# Mutations in a minibinder for FadM

The target is the bacterial long-chain acyl-CoA thioesterase FadM.

Target sequence: MKHVIQLTVRPYECDSYGHVNHAVYVNYLEHARMQFLHAVGFDYKGLIAAGFFTVIARLELAYRQPAYADDELTIETEAGEPRRVGGAFQQVIRRGEDVIAEATVHWCVVNAKGRPTRPPAGFDLRGLLK

Starting binder sequence: SLRAARGVRVKNPPYPVDVLLIFSAWSEAFLARLDAERIRRDVAAVLQAQLGSDDVPVTIRFRRLQ

Folding the sequences together gives this model.
Amino acid sequence: MKHVIQLTVRPYECDSYGHVNHAVYVNYLEHARMQFLHAVGFDYKGLIAAGFFTVIARLELAYRQPAYADDELTIETEAGEPRRVGGAFQQVIRRGEDVIAEATVHWCVVNAKGRPTRPPAGFDLRGLLK
Amino acid sequence: SLRAARGVRVKNPPYPVDVLLIFSAWSEAFLARLDAERIRRDVAAVLQAQLGSDDVPVTIRFRRLQ
């Protein structure tokens, strides 16, 4: 399933050269993943309340071209095959048909000690993705 | 955003968060003007904030693709 969100680049997200700060893209990607989880019915707040977290184990982020204040961006998010304790997301940030950035995000569920763990019953993304 | 829900402190993961930042099809002049250490610092800080811990080790590597 491909999920798409839209946002408008804010001026304060840009550096002195007028380009979106490179770290801000990491925030855009995280926001899009949270919206994806909401859209598929994943109860992230419940997971946190149970003492578990999702963490990024690895991020691969390709910067293809800069974005600027007032650009209208779309962020496409697709889940790869989930594993018992984690999975991957593929994400693409576009301005119209232009690819601005691409990412692969490898994530896992961890317990309060920070150790990867199988999610509690009812928080298994595999069942939500068909 | 779920940042408020991340108030619970996560102990260090068993290994560092591994980050690969790739600059594809950028001119040599543009790449020469990048402040790589600022990018490294800012990306690490954002990831640590998302994880709710300043102590999470973040390893950041850069790669250029022509």
């Amino acid at each position: 399933m491909k999920h798409v969100i839209q946002l408008t680049v804010r001026p304060y997200e840009c550096d002195s050269y007028g380009h979106v700060n490179h770290a801000v893209y990491v925030n855009y990607l995280e926001h899009a993943r949270m919206q994806f989880l909401h859209a598929v019915g994943f109860d992230y707040k419940g997971l946190i309340a149970a003492g578990f977290f999702t963490v990024i184990a690895r991020l691969e982020l390709a910067y293809r071209q800069p974005a600027y204040a007032d650009d209208e961006l779309t962020i496409e998010t697709e889940a790869g095959e989930p594993r018992r304790v984690g999975g991957a997301f593929q994400q693409v940030i576009r301005r119209g048909e232009d690819v601005i950035a691409e990412a692969t995000v490898h994530w896992c569920v961890v317990n309060a000690k920070g150790r990867p763990t199988r999610p509690p019953a009812g928080f298994d993304l595999r069942g939500l993705l068909k | 955003s779920l940042r408020a829900a991340r108030g619970v402190r996560v102990k260090n993961p068993p290994y560092p968060v591994d980050v690969l930042l790739i600059f594809s099809a950028w001119s040599e002049a543009f790449l020469a003007r990048l402040d790589a250490e600022r990018i490294r610092r800012d990306v690490a800080a954002v990831l640590q904030a998302q994880l709710g811990s300043d102590d999470v080790p973040v390893t950041i590597r850069f790669r250029r693709l022509q």

All structures and effects on binding here come from a computer model's assessment of the interface, not from measurement.

## A5F + L51N

In the starting binder, loop residue A5 grazes target I48, and L51, in the second helix, rests against target V55. Can you tell whether A5F + L51N improves the predicted affinity?

Prediction: Yes, affinity improves, and this mutant becomes the working design. N51 keeps the V55 contact, adds one with target I56 and hydrogen-bonds to the I56 backbone, while F5 finds no steady partner. Binder N12 and P13 now meet target F53. The new hydrogen bond is a plausible source of the gain, though neither mutation is tested alone.

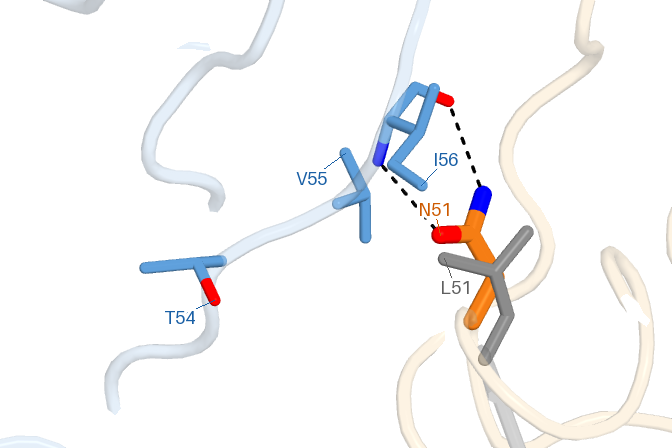
L51N beside target T54, V55 and I56, with the old side chain gray, the new one orange and target residues blue. The close-ups each come from a single predicted structure, whose polar contacts are dashed; the text goes by what most predictions agree on, which may be fewer bonds.

## R33L + N51D

Binder R33, in the first helix, leans on target Y17, and binder N51 bonds to the backbone of target I56. Which word fits the modelled binding of R33L + N51D: stronger or weaker?

Prediction: Weaker, by a lot, so the working design stands. L33 hardly reaches Y17, and D51 retains only target V55. Aspartate lacks asparagine's amide hydrogens and cannot donate to a backbone carbonyl, which may explain the lost I56 bond. The fading Y17 contact could also contribute.

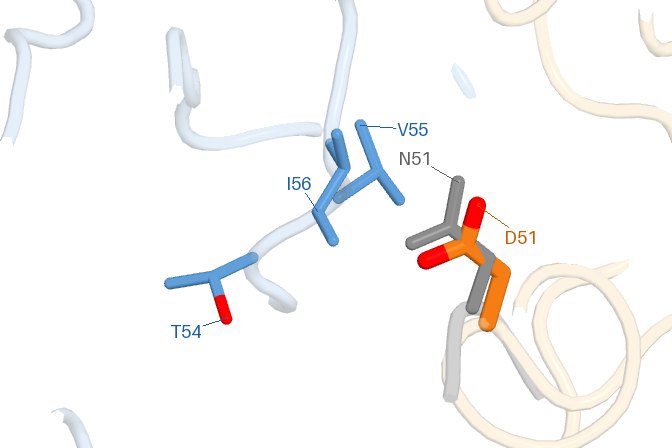
N51D with target T54, V55 and I56.

## I22V + N51L

Binder I22, in the first strand, pairs its backbone with target L61 and Y63 and touches A62. Binder N51 contacts target V55 and I56. Would I22V + N51L be modelled as a stronger or a weaker candidate?

Prediction: Weaker, it seems, and neither mutation is kept. V22 preserves the old contacts, but L51 loses I56. Leucine's side chain cannot hydrogen-bond, which again suggests that the amide matters, although the smaller valine may share the blame.

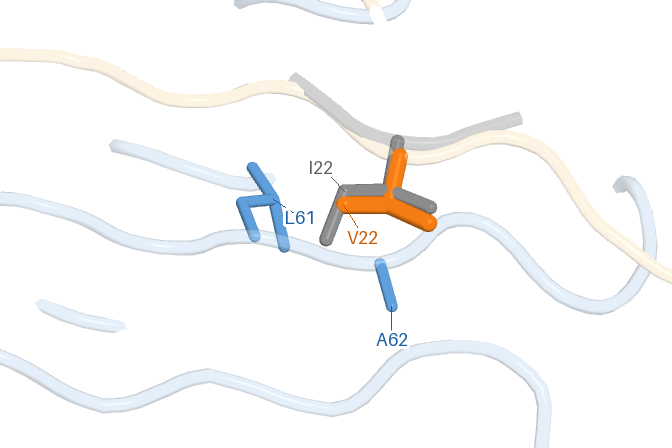
I22V with target L61 and A62.

## I39S + L47K

In the binder's second helix, I39 lies against target H22, and L47 against target V26 and L59. What is I39S + L47K expected to do to binding?

Prediction: Likely diminish it greatly, and the mutant is set aside. The model cannot place it reliably, so there are no new contacts to read. A likely problem is the cost of burying lysine's charge between hydrophobic side chains, perhaps compounded by the loss of isoleucine's bulk.

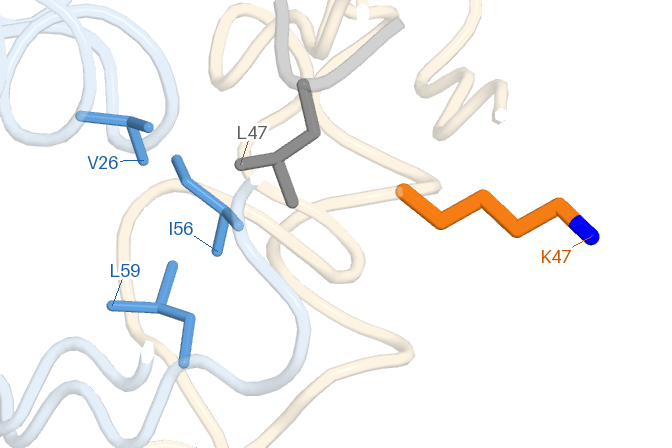
L47K, with the mutant laid onto the earlier design's pose, near target V26, I56 and L59.

## V17T + I22N

At opposite ends of the binder's first strand, V17 touches target I56 and I22 touches target A62. Could you say whether V17T + I22N improves the computed affinity?

Prediction: No, affinity drops, and the working design is unchanged. T17 adds a hydrogen bond to the I56 backbone, and N22 keeps the old contacts. However, binder N12 and P13 leave target F53. The extra bond may not repay the cost of drawing more polar side chains out of water.

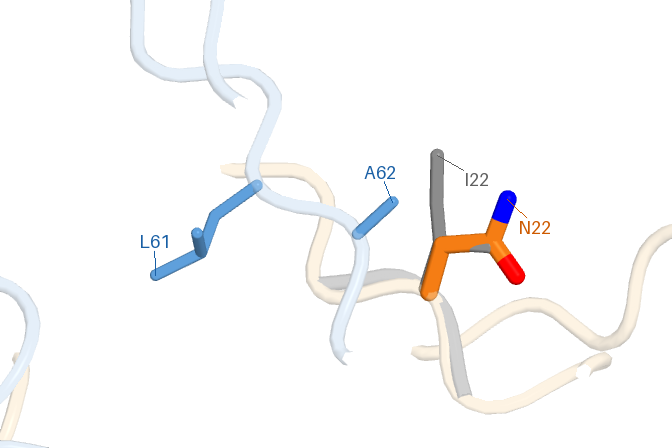
I22N beside target L61 and A62.

## N12T + I22W

Binder loop residue N12 sits against target F53, and binder I22 against target A62. Is the predicted binding of N12T + I22W better described as stronger or weaker?

Prediction: Weaker, so both mutations are dropped. T12 and W22 keep the same partners, while the hydrogen bond to the backbone of target R64 passes from binder W26 to S24. The large ring at position 22 gains no new partner, but the contacts do not clearly explain the decline.

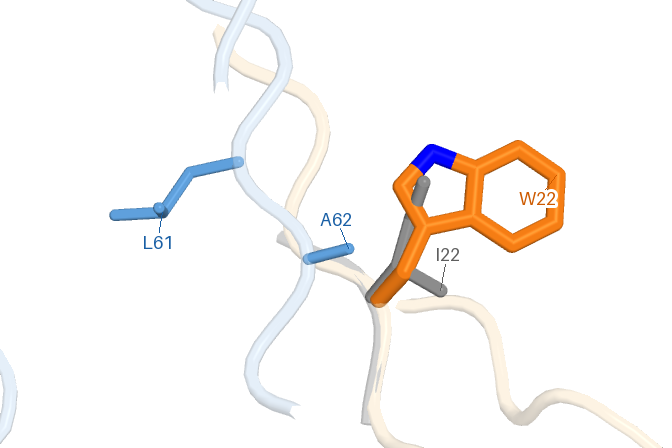
I22W next to target L61 and A62.

## D18Q + D42L

Binder D18, in the first strand, pairs with the backbone of target A57 and L59. Binder D42, in the second helix, just brushes target N21 and A23. Would you expect D18Q + D42L to make a stronger or a weaker binder?

Prediction: Weaker, it seems, and it is not retained. Both positions keep their contacts, although binder N12 and P13 slip off target F53. Removing negative charge near target R58 might hurt, but the cause is unclear.

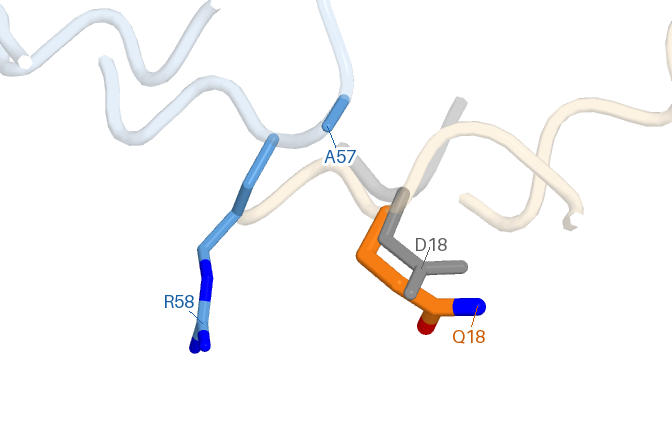
D18Q with target A57 and R58.

## P16F + V17W

Binder P16, just before the first strand, lightly touches target I56 and A57, and binder V17 nestles against I56. What is P16F + V17W likely to do to modelled binding?

Prediction: Likely diminish it sharply, so the working design stays. F16 only skims A57, and W17 trades its close fit against I56 for a hydrogen bond to that residue's backbone. Binder V10, N12 and P13 all lose target F53. Adding bulky rings while removing a rigid proline may distort the preceding loop.

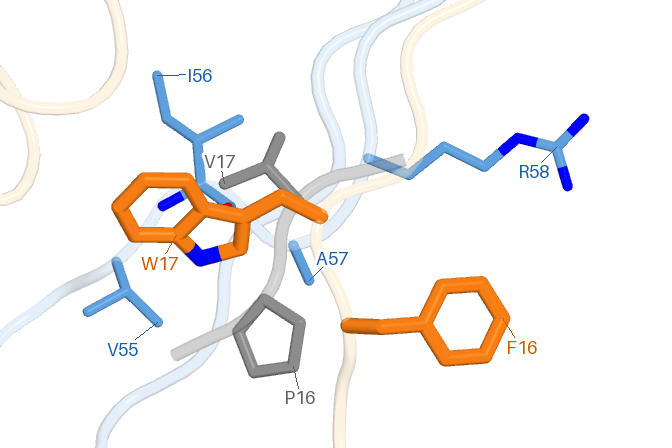
P16F + V17W with target V55, I56, A57 and R58.

## I22D + W26Y

Binder I22 touches target A62. In the following loop, binder W26 lies along target R64, Q65 and P66 and bonds to the R64 backbone. Can you tell whether I22D + W26Y improves the predicted affinity?

Prediction: Yes, affinity improves, and both mutations join A5F + L51N in the working design. Y26 gives up the R64 bond but stays against that loop, reaches target Y63 and hydrogen-bonds to target H22. Binder A25, F30 and L34 gain target R64, P66 and H22, respectively. Since D22 keeps the old contacts, tyrosine's slimmer ring and hydroxyl offer a plausible explanation, but the two effects cannot be separated.

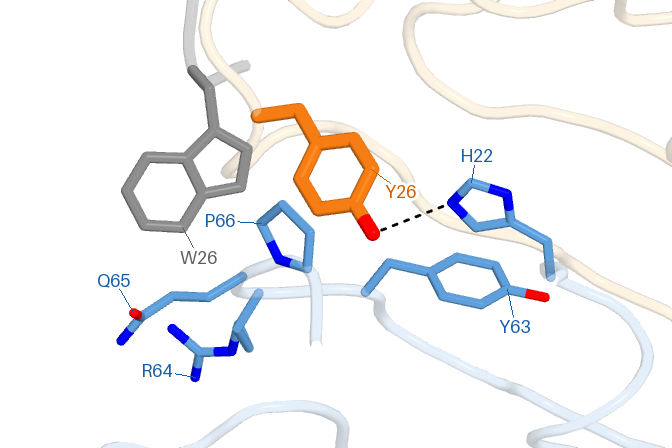
W26Y among target H22, Y63, R64, Q65 and P66.

## V10I + P14D

In the binder's long opening loop, V10 contacts target F53, while P14 has no steady partner. Which word suits the computed binding of V10I + P14D: stronger or weaker?

Prediction: Neither; it is about equal, and the working design remains. I10 still meets F53, and D14 forms a salt bridge with target R115. Solvent exposure may blunt that bridge, or the lost bond between binder D42 and target N21 may offset it.

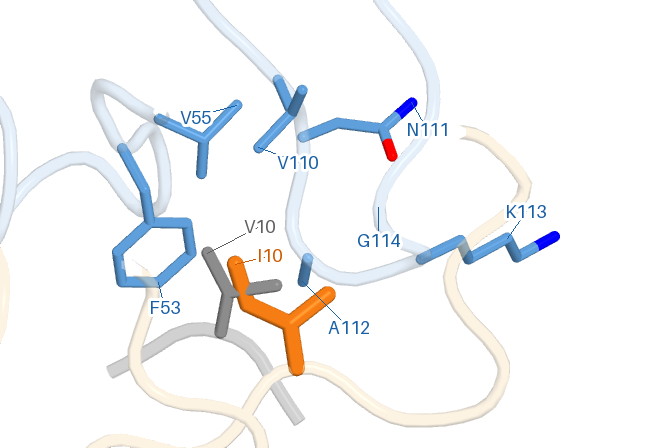
V10I with target residues including F53, V55, V110 and K113.

## R3D + D22G

Binder loop residue R3 rests on target Y44. Binder D22 touches target A62 and pairs with the backbone of L61 and Y63. Would R3D + D22G be predicted to be a stronger or a weaker candidate?

Prediction: Much weaker, it seems, and it is discarded. D3 loses Y44, and G22 keeps the backbone pairing but loses A62. The bond from binder Y26 to target H22 also disappears. Glycine's flexibility may loosen the strand's end and the next loop, though the change at position 3 could matter too.

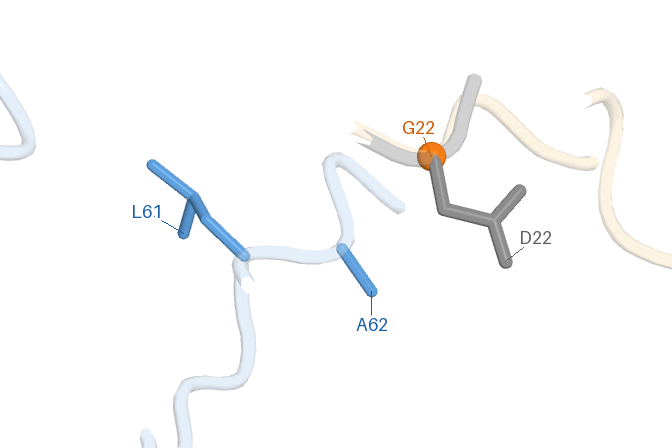
D22G with target L61 and A62.

## F5Q + I39S

In the working design, loop residue F5 now contacts target I48, and helix residue I39 contacts target H22. What is F5Q + I39S expected to do to binding?

Prediction: Likely diminish it, so neither mutation carries forward. Q5 has no lasting contact. S39 hydrogen-bonds to H22, but binder L34 loses touch with that ring. The polar bond probably fails to make up for the nonpolar contact lost at the two sites.

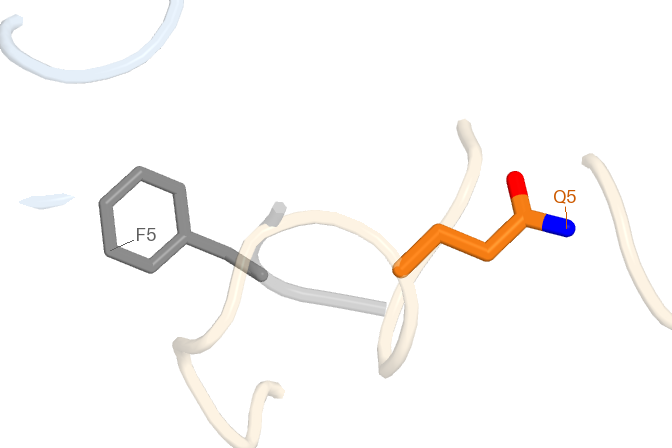
F5Q, with the old binder laid onto the new pose and no target residue near enough to draw.

## R3L + V10I

In the opening loop, binder R3 lies against target Y44, and binder V10 against target F53. Could you say whether R3L + V10I improves the modelled affinity?

Prediction: No, affinity is steady, and the working design is kept. L3 lets go of Y44, and I10 shifts to target I48. This part of the loop appears adaptable, and the R3 contact seems dispensable. That hints that the drop with R3D + D22G owes more to the glycine or to the reversed charge.

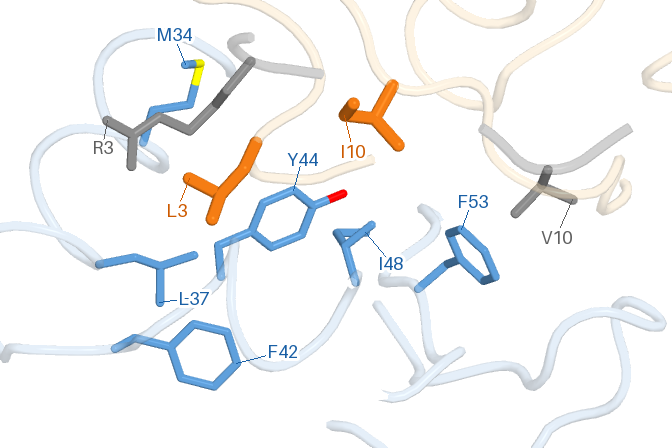
R3L + V10I, with the old binder laid onto the new pose, near target residues including Y44, I48 and F53.

## L20Q + L47G

Binder strand residue L20 pairs with the backbone of target L59 and L61 and leans on E60. Binder helix residue L47 fits against target V26 and L59. Is the expected binding of L20Q + L47G stronger or weaker?

Prediction: Weaker, so both leucines stay. Q20 holds the backbone pairing but loses E60, and G47 makes no stable contact. Glycine probably leaves a hydrophobic gap and may destabilize the helix. This agrees with I39S + L47K, although neither mutant isolates position 47.

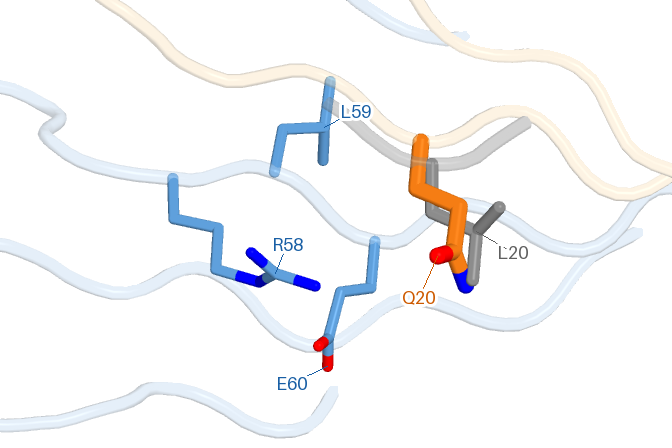
L20Q with target R58, L59 and E60.

## V19G + D22I

Along the binder's first strand, V19 touches target L59 and D22 touches target A62. Would V19G + D22I be computed as a stronger or a weaker candidate?

Prediction: Weaker, it seems, leaving the working design as it is. G19 scarcely reaches L59. I22 keeps the old contacts, but binder A25 loses target R64, and binder Y26 no longer rests against target H22. Both an uncovered L59 and a shifted loop could contribute.

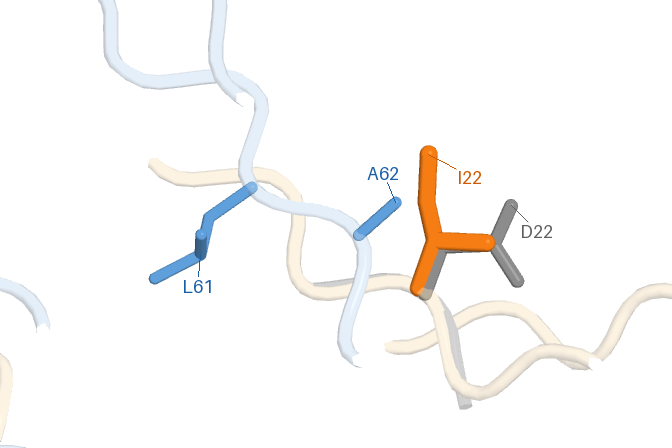
D22I beside target L61 and A62.

## D22K + F30E

Binder D22 sits by target A62, and F30, in the binder's first helix, contacts target H19 and P66. What is D22K + F30E likely to do to predicted binding?

Prediction: Likely diminish it, and the mutant is not kept. K22 preserves the strand contacts, but E30 loses H19 and only grazes P66. Binder Y26 also loses its bond to target H22. Glutamate is probably a poor substitute for a flat aromatic face against these rings, and the charge reversal at position 22 may add to the cost.

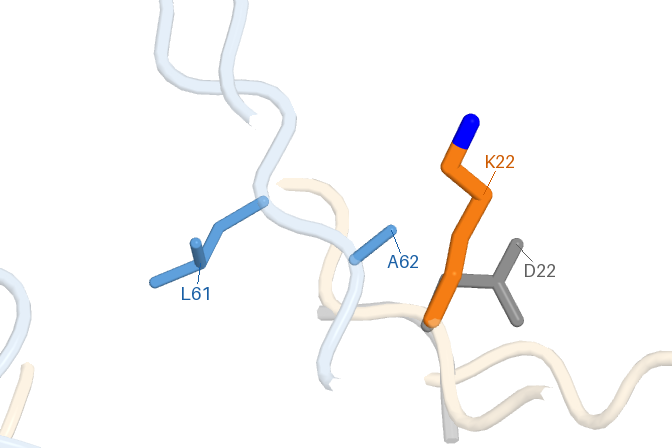
D22K next to target L61 and A62.

## L21E + D42A

Binder strand residue L21 lies against target L61 and Y63, and binder helix residue D42 hydrogen-bonds to target N21. Can you tell whether L21E + D42A improves the computed affinity?

Prediction: No, affinity drops steeply, and the working design stands. No trustworthy bound arrangement emerges, so new contacts cannot be assigned. Glutamate would presumably bury a charge against a hydrophobic surface, while alanine's side chain could not bond to N21.

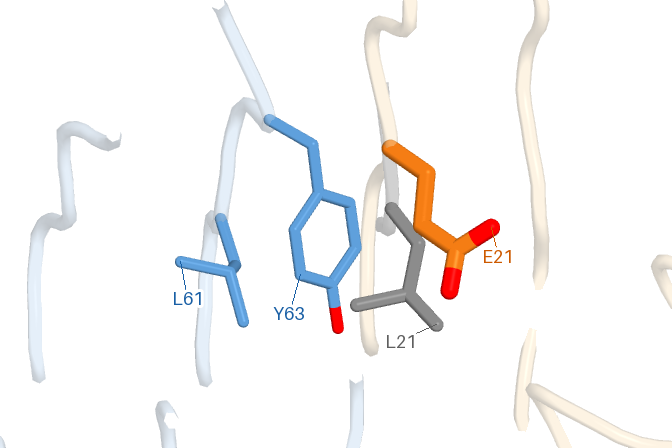
L21E with target L61 and Y63.

## The resulting design

The best design overall carries A5F + I22D + W26Y + L51N. It is predicted to bind far better than the start, with a confidently modelled interface.

Its sequence: SLRAFRGVRVKNPPYPVDVLLDFSAYSEAFLARLDAERIRRDVAAVLQAQNGSDDVPVTIRFRRLQ

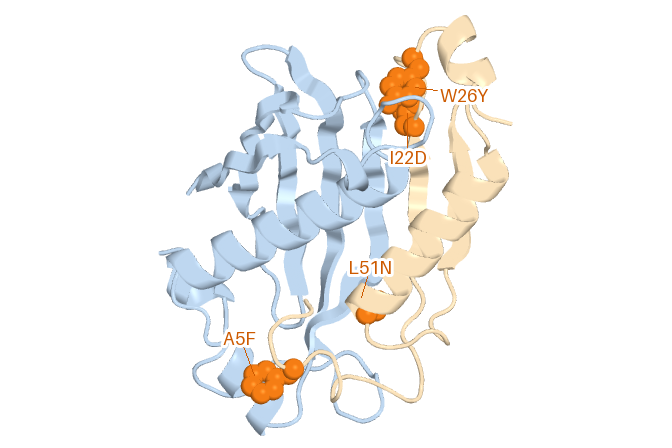
The whole final complex, with the target pale blue, the binder pale orange and the side chains that differ from the start as orange spheres.

## What FadM wants from a binder

The predictions favor a binder strand whose positions 18, 20 and 22 pair with the target backbone from A57 to Y63. Hydrophobic side chains support it: binder V17 on target I56, V19 on L59, and L21 on L61 and Y63. The helices extend this surface, with binder F30 on target H19 and P66, I39 on H22, and L47 on V26 and L59.

They also favor well-placed polar groups: an asparagine at binder position 51 that bonds to the backbone of target I56, and a tyrosine at 26 that bonds to target H22 while lying along Y63 to P66. These arrive with F5 and D22, respectively, and because every mutant is double, single-residue preferences remain inferences. Position 22 keeps its backbone pairing with every side chain tried, while the opening loop tolerates L3, I10 and D14 in the combinations tested.

The predictions argue against mutants that put charge at binder positions 21, 30 or 47, glycine in the contacting strand or helix, bulky rings at 16 and 17, or aspartate or leucine at 51. An extra hydrogen bond or salt bridge does not guarantee a predicted gain, especially when nonpolar contact is lost along with it.